# Reading a minibinder's interface with a zinc finger protein

The starting design is a 70-residue minibinder that meets its target, a TraR/DksA C4-type zinc finger protein from Actinomycetota, through its second and third helices and the loop between them.

Target sequence: MPNDAALAGPRAKLEEERDHLSQQLTDLGYGADGRLSFDQNFADSSQVTAERGEAEALATSLQESLDEVTEALGKLDAGTYGTCETCGKPISAARLEAKPAARDCIECASKR

Starting design: SFLEAATVSFIAFMMPDDYIERLKDPKDIEEGIRIATELRRMIVKSPENNMYLVRRLDEVLDELFYKQSQ

A model of the two together, with the target as the first chain:
């Protein structure tokens, strides 16, 4: 039987990734829910507009990553972690070790 | 603390962008996967804001796992 540390490995990695992503969103002026907080930036109007465009593109990508990490944590709680969302087969251990939030096996991911 | 600042600088210098690009075509696919996995883990643990590099490594890993599956 793997010990709690072996089963906690993916959870610890996912929690660390979640915390990092949340911090990046906060640094861009977004809350943990992905809402832009304009009042926390004092840049002038033109600079805010340019930074907002770049920040929105990055924040969208970060929010997507955060959603994936959050979903993976939910799968750990539900006991379904490591199952390909597309075909239902197991995701390889090596792939999960490298990308703990992976949703698909490599075969299904390559067809997307 | 200045120890934390030194750690952030050290990690940034150890993971140059050109090294990540070279991982897309390694001599040994299995070793490339191991190295990219370790780099990804170290960058995620870094206090620096480097999720851009994590996504580049995710692309490298997908390419390497795909090549390995062929």
């Amino acid at each position: 039987m793997p010990n709690d540390a072996a089963l906690a490995g993916p959870r610890a990695k996912l929690e660390e990734e979640r915390d990092h992503l949340s911090q990046q969103l906060t640094d861009l002026g977004y809350g943990a829910d992905g809402r832009l907080s304009f009042d926390q930036n004092f840049a002038d109007s033109s600079q805010v507009t340019a930074e907002r465009g770049e920040a929105e593109a990055l924040a969208t990508s970060l929010q997507e990553s955060l959603d994936e990490v959050t979903e993976a944590l939910g799968k750990l709680d539900a006991g379904t972690y490591g199952t390909c969302e597309t075909c239902g087969k197991p995701i390889s251990a090596a792939r999960l070790e490298a990308k703990p939030a992976a949703r698909d096996c490599i075969e299904c991911a390559s067809k997307r | 603390s200045f120890l934390e600042a030194a750690t952030v600088s050290f990690i940034a210098f150890m993971m140059p962008d050109d090294y990540i690009e070279r991982l897309k075509d390694p001599k040994d696919i299995e070793e490339g996967i191991r190295i990219a996995t370790e780099l990804r883990r170290m960058i995620v643990k870094s206090p620096e804001n480097n999720m851009y590099l994590v996504r580049r490594l995710d692309e490298v890993l997908d390419e390497l796992f795909y090549k390995q599956s062929q």

The binder's helix 2 lies against target Glu16, Glu17 and Ala98, and its loop reaches target Gln24. Helix 3 runs from target Leu21 and Leu62 to a patch that includes Arg95, Lys99 and Ile106.

All structures and outcomes here come from computation, not from experiment. Each step mutates the binder that ranks best so far, called the reference.

## The contact helices

Problem: Binder Phe65 rests against target Ala94, Arg95, Ala98 and Ile106. What follows from mutating phenylalanine 65 to leucine?

Solution: Predicted affinity falls, so Phe65 stays. Leucine keeps the other contacts but loses target Ala98, and binder Arg41 ends up near the like charge of target Lys13. The smaller side chain probably fills the patch less well.

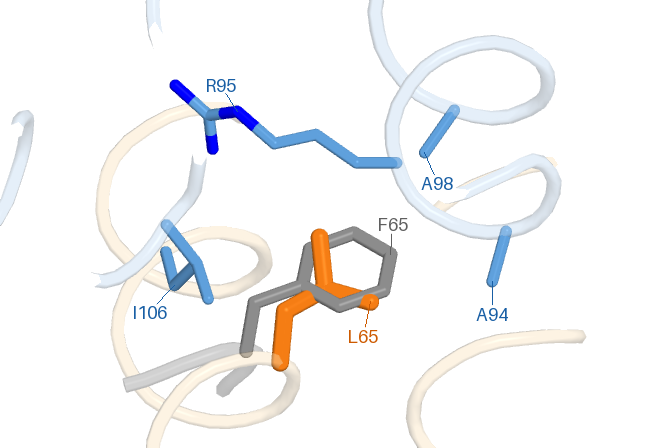
Phenylalanine 65 to leucine, with the old side chain gray, the new one orange, and target Ala94, Arg95, Ala98 and Ile106 blue. Each close-up shows one of several predicted models, with close polar atoms joined by dashes; the text follows the consensus of the predictions, so the two can differ.

Problem: In helix 2, binder Arg40 forms a salt bridge with target Glu17. How does arginine 40 to leucine fare?

Solution: It ranks far lower and is dropped. The binder cannot be placed reliably, plausibly because leucine offers the glutamate neither a charge nor a hydrogen bond.

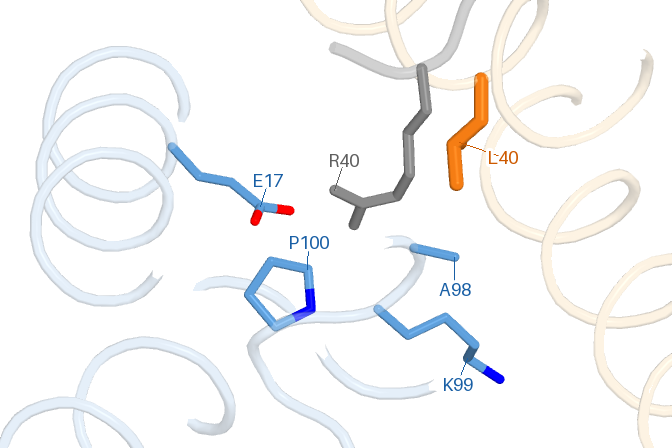
Arginine 40 to leucine, with target Glu17, Ala98, Lys99 and Pro100.

Problem: Binder Met51, in helix 3, lies against target Leu21 and Leu62. What does methionine 51 to tyrosine do?

Solution: It is predicted to boost binding, and this variant becomes the reference. Tyrosine stays against the leucines, adds packing with target His20 and hydrogen bonds to target Glu17. A ring with a polar tip seems to suit this hydrophobic site with an acidic edge.

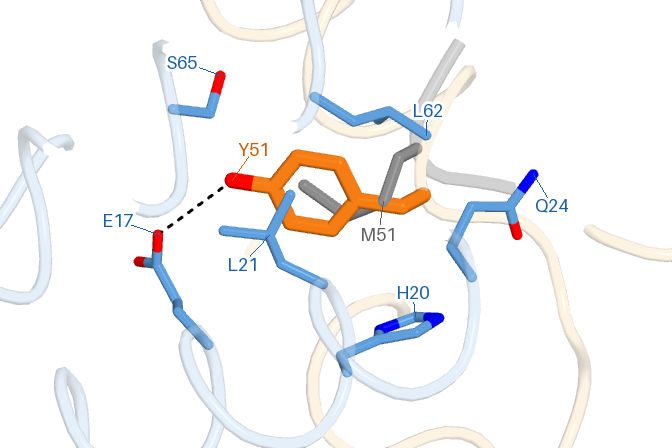
Methionine 51 to tyrosine, among target Glu17, His20, Leu21 and Leu62.

Problem: Binder Phe65 still covers target Ala94, Arg95, Ala98 and Ile106. What about phenylalanine 65 to tyrosine?

Solution: Predicted affinity falls sharply, and the reference stands. No dependable binding arrangement emerges. The only addition is a hydroxyl, which may lack room or a partner in this largely nonpolar spot.

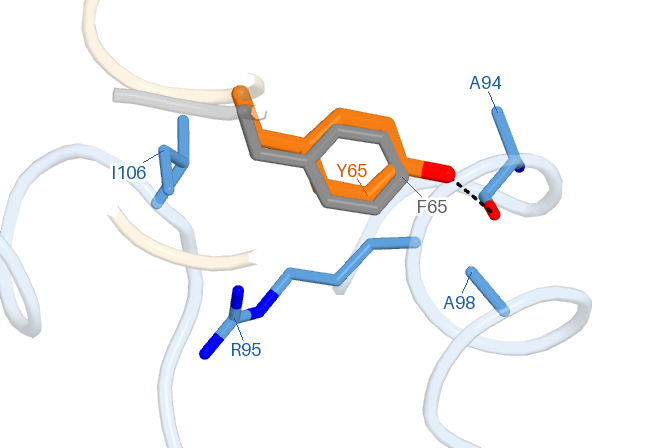
Phenylalanine 65 to tyrosine, beside target Ala94, Arg95, Ala98 and Ile106.

## The connecting loop and its flanks

Problem: Binder Asn50, in the loop, grazes target His20 and Gln24. In helix 3, Leu61 meets target Ala98 and Lys99, and Tyr66 meets target Ile106 and Ser110. What happens with asparagine 50 to glutamine, leucine 61 to aspartate and tyrosine 66 to leucine?

Solution: The combination ranks far worse and is discarded. Its placement is uncertain. Putting a charge where Leu61 packs could be costly, but the step does not separate the mutations.

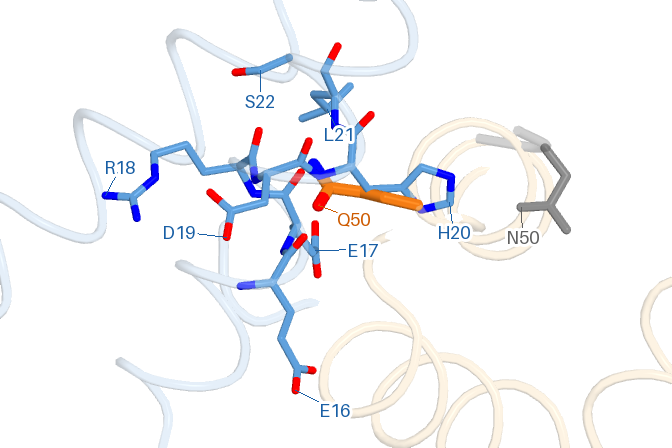
Asparagine 50 to glutamine, overlaid on the earlier pose, with target Glu16 through Ser22.

Problem: Binder Lys24 and Pro47, in loops, and Gln68, in helix 3, have no lasting contact with the target. What comes of lysine 24 to glutamate, proline 47 to serine and glutamine 68 to glutamate?

Solution: Together they are expected to enhance affinity, and all enter the reference. Ser47 brushes target His20, while the backbones of binder Ile43 and Tyr51 gain hydrogen bonds to target His20 and Gln24, respectively. Removing proline may let the loop settle, though the added negative charge could also matter.

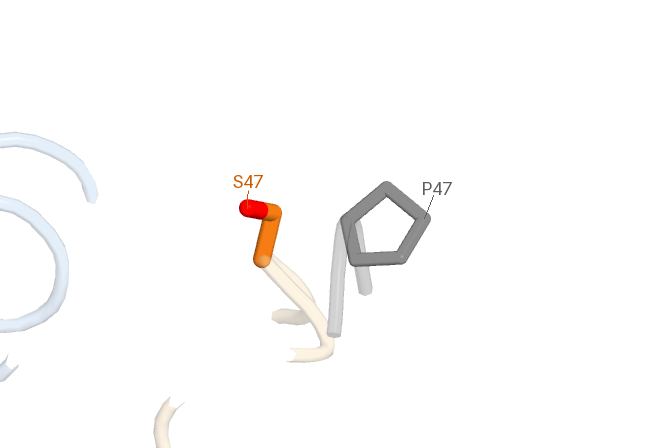
Proline 47 to serine, with no target residue near enough to draw.

Problem: Binder Asn49, in the loop, touches target Gln24 and hydrogen bonds to target Asp27, while Phe65 occupies the patch around target Ala98. How do asparagine 49 to glycine and phenylalanine 65 to lysine fare?

Solution: They are predicted to diminish binding greatly, and neither is kept. The model finds no convincing fit. Glycine removes a contacting side chain and lysine brings positive charge toward target Arg95, so either could be responsible.

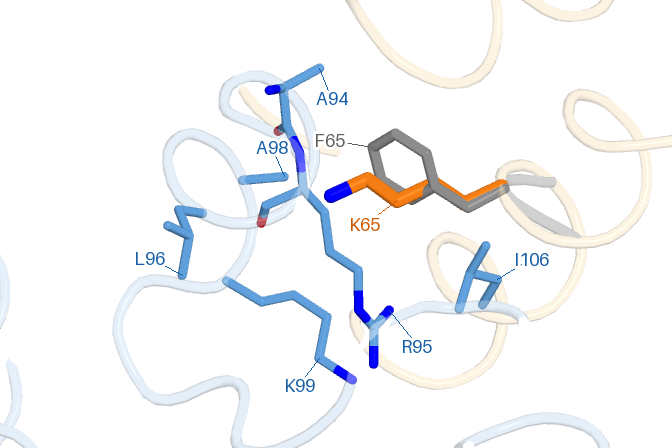
Phenylalanine 65 to lysine, overlaid on the earlier pose, with target Arg95, Ala98, Lys99 and Ile106.

Problem: Binder Ser46, in the loop, skims target His20. Tyr51 contacts target Glu17, His20, Leu21, Gln24, Leu62 and Ser65, and Phe65 sits by target Ala98. What results from serine 46 to glutamate, tyrosine 51 to phenylalanine and phenylalanine 65 to isoleucine?

Solution: The variant ranks much lower and is set aside. Its contacts cannot be read with confidence. Losing the hydroxyl at 51 or the ring at 65 may contribute, as may the new charge.

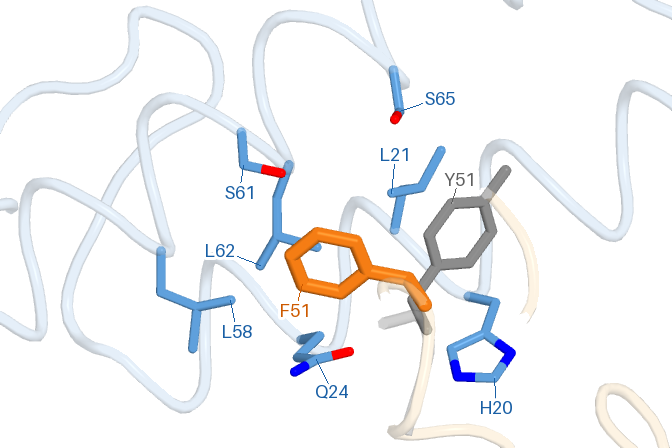
Tyrosine 51 to phenylalanine, overlaid on the earlier pose, with target His20, Leu21, Gln24 and Leu62.

Problem: Binder Asn50 now hydrogen bonds to target His20. What is the effect of asparagine 50 to leucine?

Solution: The mutation is expected to reduce affinity, so Asn50 remains. Leucine only grazes target Gln24. Binder Ile43 also loses its bond to target His20, and Lys45 its packing against target Glu16, suggesting that the asparagine helps seat this whole stretch.

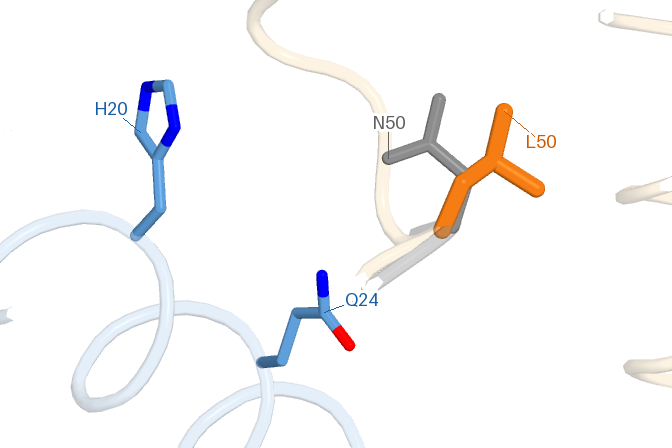
Asparagine 50 to leucine, near target His20 and Gln24.

## Charged positions along the helices

Problem: Binder Arg40 pairs with target Glu17, and Arg55, in helix 3, hydrogen bonds to target Ser61 and Ser65. What follows from arginine 40 to lysine with arginine 55 to serine?

Solution: Predicted affinity falls steeply, and both arginines stay. Lys40 bonds to the backbone of target Ala98 instead of pairing with Glu17, Ser55 makes no stable contact, and binder Ile43, Glu48 and Asn50 lose their bonds to target His20. Arginine's reach and forked tip may matter at either position.

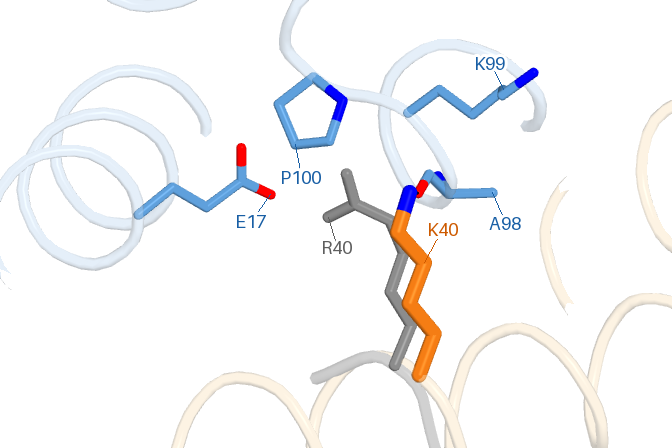
Arginine 40 to lysine, with target Glu17, Ala98, Lys99 and Pro100.

Problem: Target Glu17 now has binder Tyr51 as a partner besides Arg40. How does arginine 40 to leucine fare in this setting?

Solution: Again it ranks far worse and is rejected. The binder has no well-defined position, which suggests that Tyr51 cannot stand in for the salt bridge.

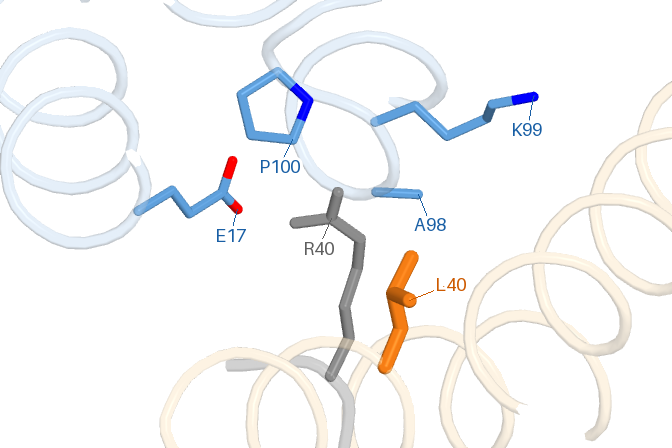
Arginine 40 to leucine, beside target Glu17, Ala98, Lys99 and Pro100.

Problem: Binder Ser46 brushes target His20, Arg55 bonds to target Ser61 and Ser65, and Phe65 covers the target's Ala98 patch. What about serine 46 to leucine, arginine 55 to valine and phenylalanine 65 to leucine?

Solution: This set is expected to reduce affinity greatly and is not carried forward. No reliable complex is predicted. Leu65 already ranks lower on its own, and valine's inability to bond with the serines may add to the cost.

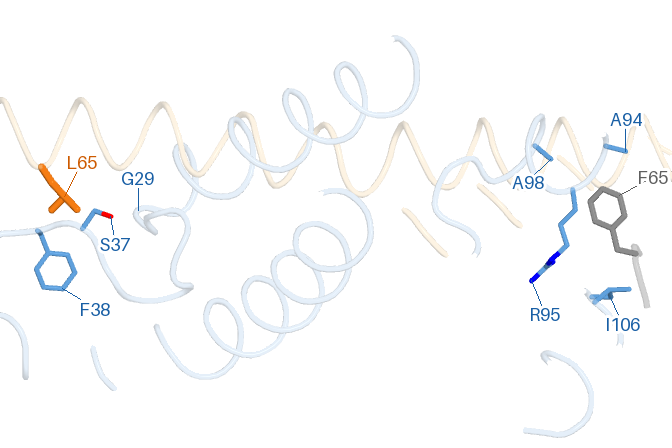
Phenylalanine 65 to leucine, overlaid on the earlier pose, with target Ala94, Arg95, Ala98 and Ile106.

Problem: The backbone of binder Ile43, in helix 2, bonds to target His20. Tyr51 fills the site by target Leu21 and Leu62, and Asp62, in helix 3, forms salt bridges with target Arg95 and Lys99. What do isoleucine 43 to histidine, tyrosine 51 to asparagine and aspartate 62 to glutamine do?

Solution: The design ranks far lower, leaving the reference unchanged. How it would sit is unclear. The lost ring and the lost charge are both plausible causes.

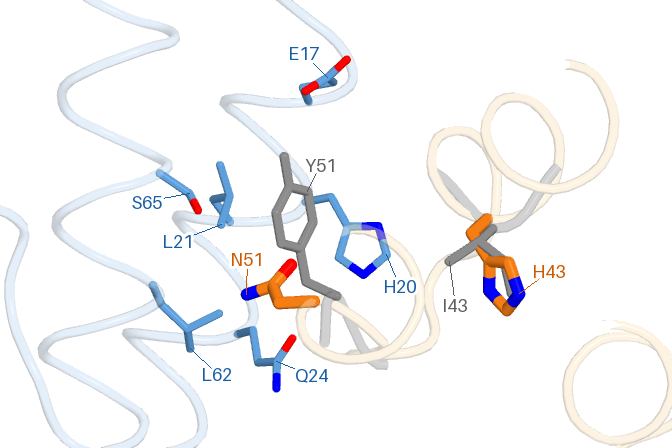
Tyrosine 51 to asparagine and isoleucine 43 to histidine, overlaid on the earlier pose, with target Glu17, His20, Leu21 and Leu62.

## Helix 2, the loop and their surroundings

Problem: Binder Thr37, in helix 2, touches target Ala98. The loop backbone at Glu48 bonds to target His20, and Asp58, in helix 3, leans on target Lys99. What happens with threonine 37 to serine, glutamate 48 to tyrosine and aspartate 58 to asparagine?

Solution: They are predicted to diminish binding substantially, and none is retained. Ser37 and Asn58 keep the same partners, but Tyr48 merely skims target Gln24. Binder Ile43, Val44 and Asn49 lose contacts with target His20, Glu16 and Gln24, respectively. This suggests a disturbance around the loop, though no mutation is isolated.

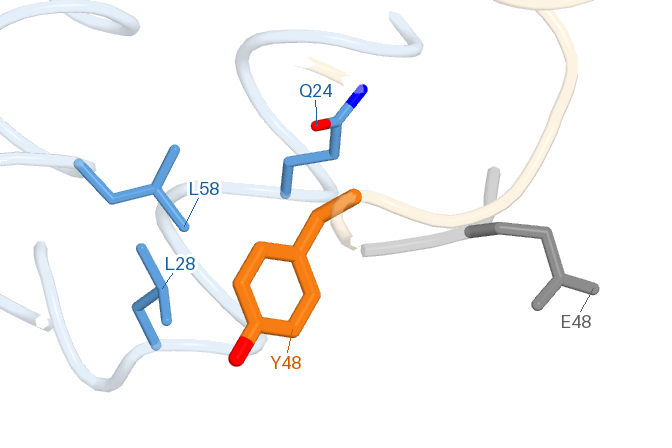
Glutamate 48 to tyrosine, with the old binder overlaid on the new pose, near target Gln24, Leu28 and Leu58.

Problem: Binder Ile43 reaches target His20 through its backbone. What does isoleucine 43 to phenylalanine do alone?

Solution: It ranks worse, so Ile43 stays. Phenylalanine makes only glancing contact with target His20. Binder Val44 and Asn50 lose their bonds to that histidine, and Lys45 stops packing against target Glu16. The bulkier side chain probably shifts the end of the helix.

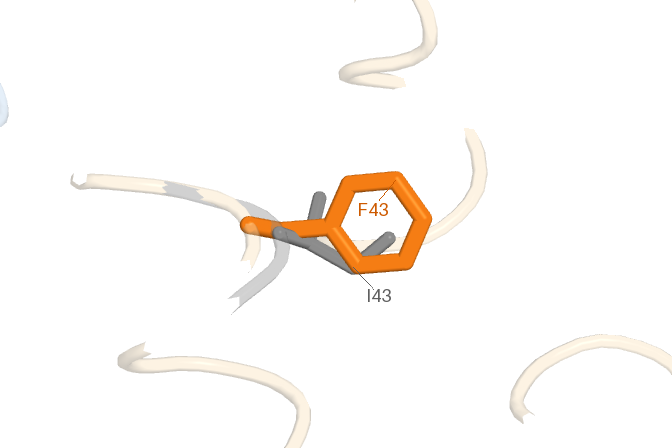
Isoleucine 43 to phenylalanine, with no target residue close enough to show.

Problem: Binder Asp17, in a loop, has no persistent target contact, while Arg41, in helix 2, lies near target Lys13. What comes of aspartate 17 to asparagine with arginine 41 to glutamine?

Solution: Predicted affinity rises, and both mutations join the reference. Gln41 lightly touches target Lys13 and Glu97. The backbones of binder Ser46 and Asn50 gain bonds to target His20 and Gln24, respectively, and Tyr51 now also packs against target Glu17. Relief of repulsion between positive charges is a likely reason, although Asn17 may contribute.

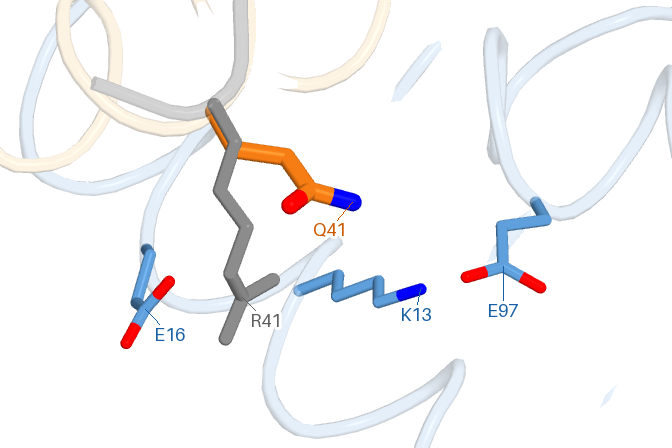
Arginine 41 to glutamine, with target Lys13, Glu16 and Glu97.

Problem: Binder Asn50 bonds to target His20 and Gln24, whereas Phe13, in helix 1, and Glu59, in helix 3, lack steady target contacts. How do phenylalanine 13 to lysine, asparagine 50 to isoleucine and glutamate 59 to lysine fare?

Solution: The variant ranks much worse and is not adopted. Neither lysine engages the target, and Ile50 just grazes target Gln24. Binder Arg55 loses its bond to the backbone of target Ser61, while Asp62 gains packing with target Ile106. Losing Asn50's bonds probably hurts, but the lysines could act indirectly.

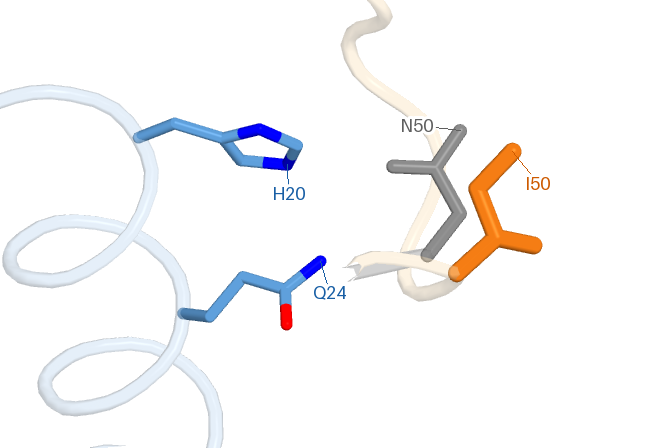
Asparagine 50 to isoleucine, near target His20 and Gln24.

## The whole interface

The best design carries methionine 51 to tyrosine, lysine 24 to glutamate, proline 47 to serine, glutamine 68 to glutamate, aspartate 17 to asparagine and arginine 41 to glutamine. It ranks far higher than the start, and its interface is predicted with confidence.

Final design: SFLEAATVSFIAFMMPNDYIERLEDPKDIEEGIRIATELRQMIVKSSENNYYLVRRLDEVLDELFYKESQ

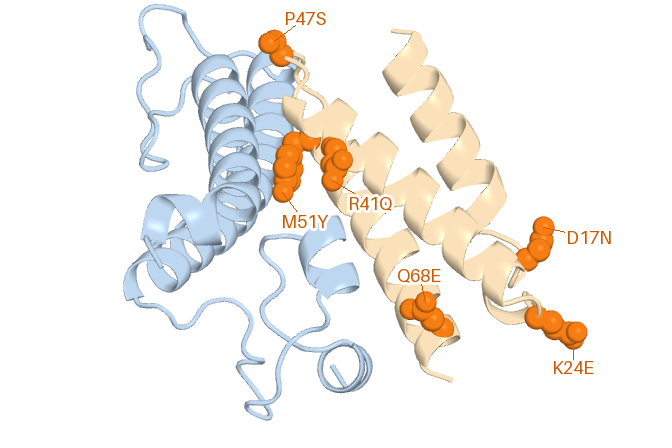
The final complex, with the target pale blue, the binder pale orange and side chains that differ from the start as orange spheres.

The predictions favor a binder with arginine at 40 to pair with target Glu17, tyrosine at 51 to bond with that glutamate while covering target Leu21 and Leu62, and phenylalanine at 65 against target Ala98 and Ile106. They also favor binder Ile43 and a polar Asn50, which appear to hold the helix end and loop in position to hydrogen bond with target His20.

Less certainly, since they are tested only in combinations, the predictions favor a neutral binder residue at 41 near target Lys13, hydrogen bonding side chains at 49 and 55, hydrophobic packing at 61 and 66, and an acid at 62 facing target Arg95 and Lys99. They disfavor leucine at 40, a bulky ring at 43, a hydrophobic side chain at 50, and a smaller or more polar replacement at 65.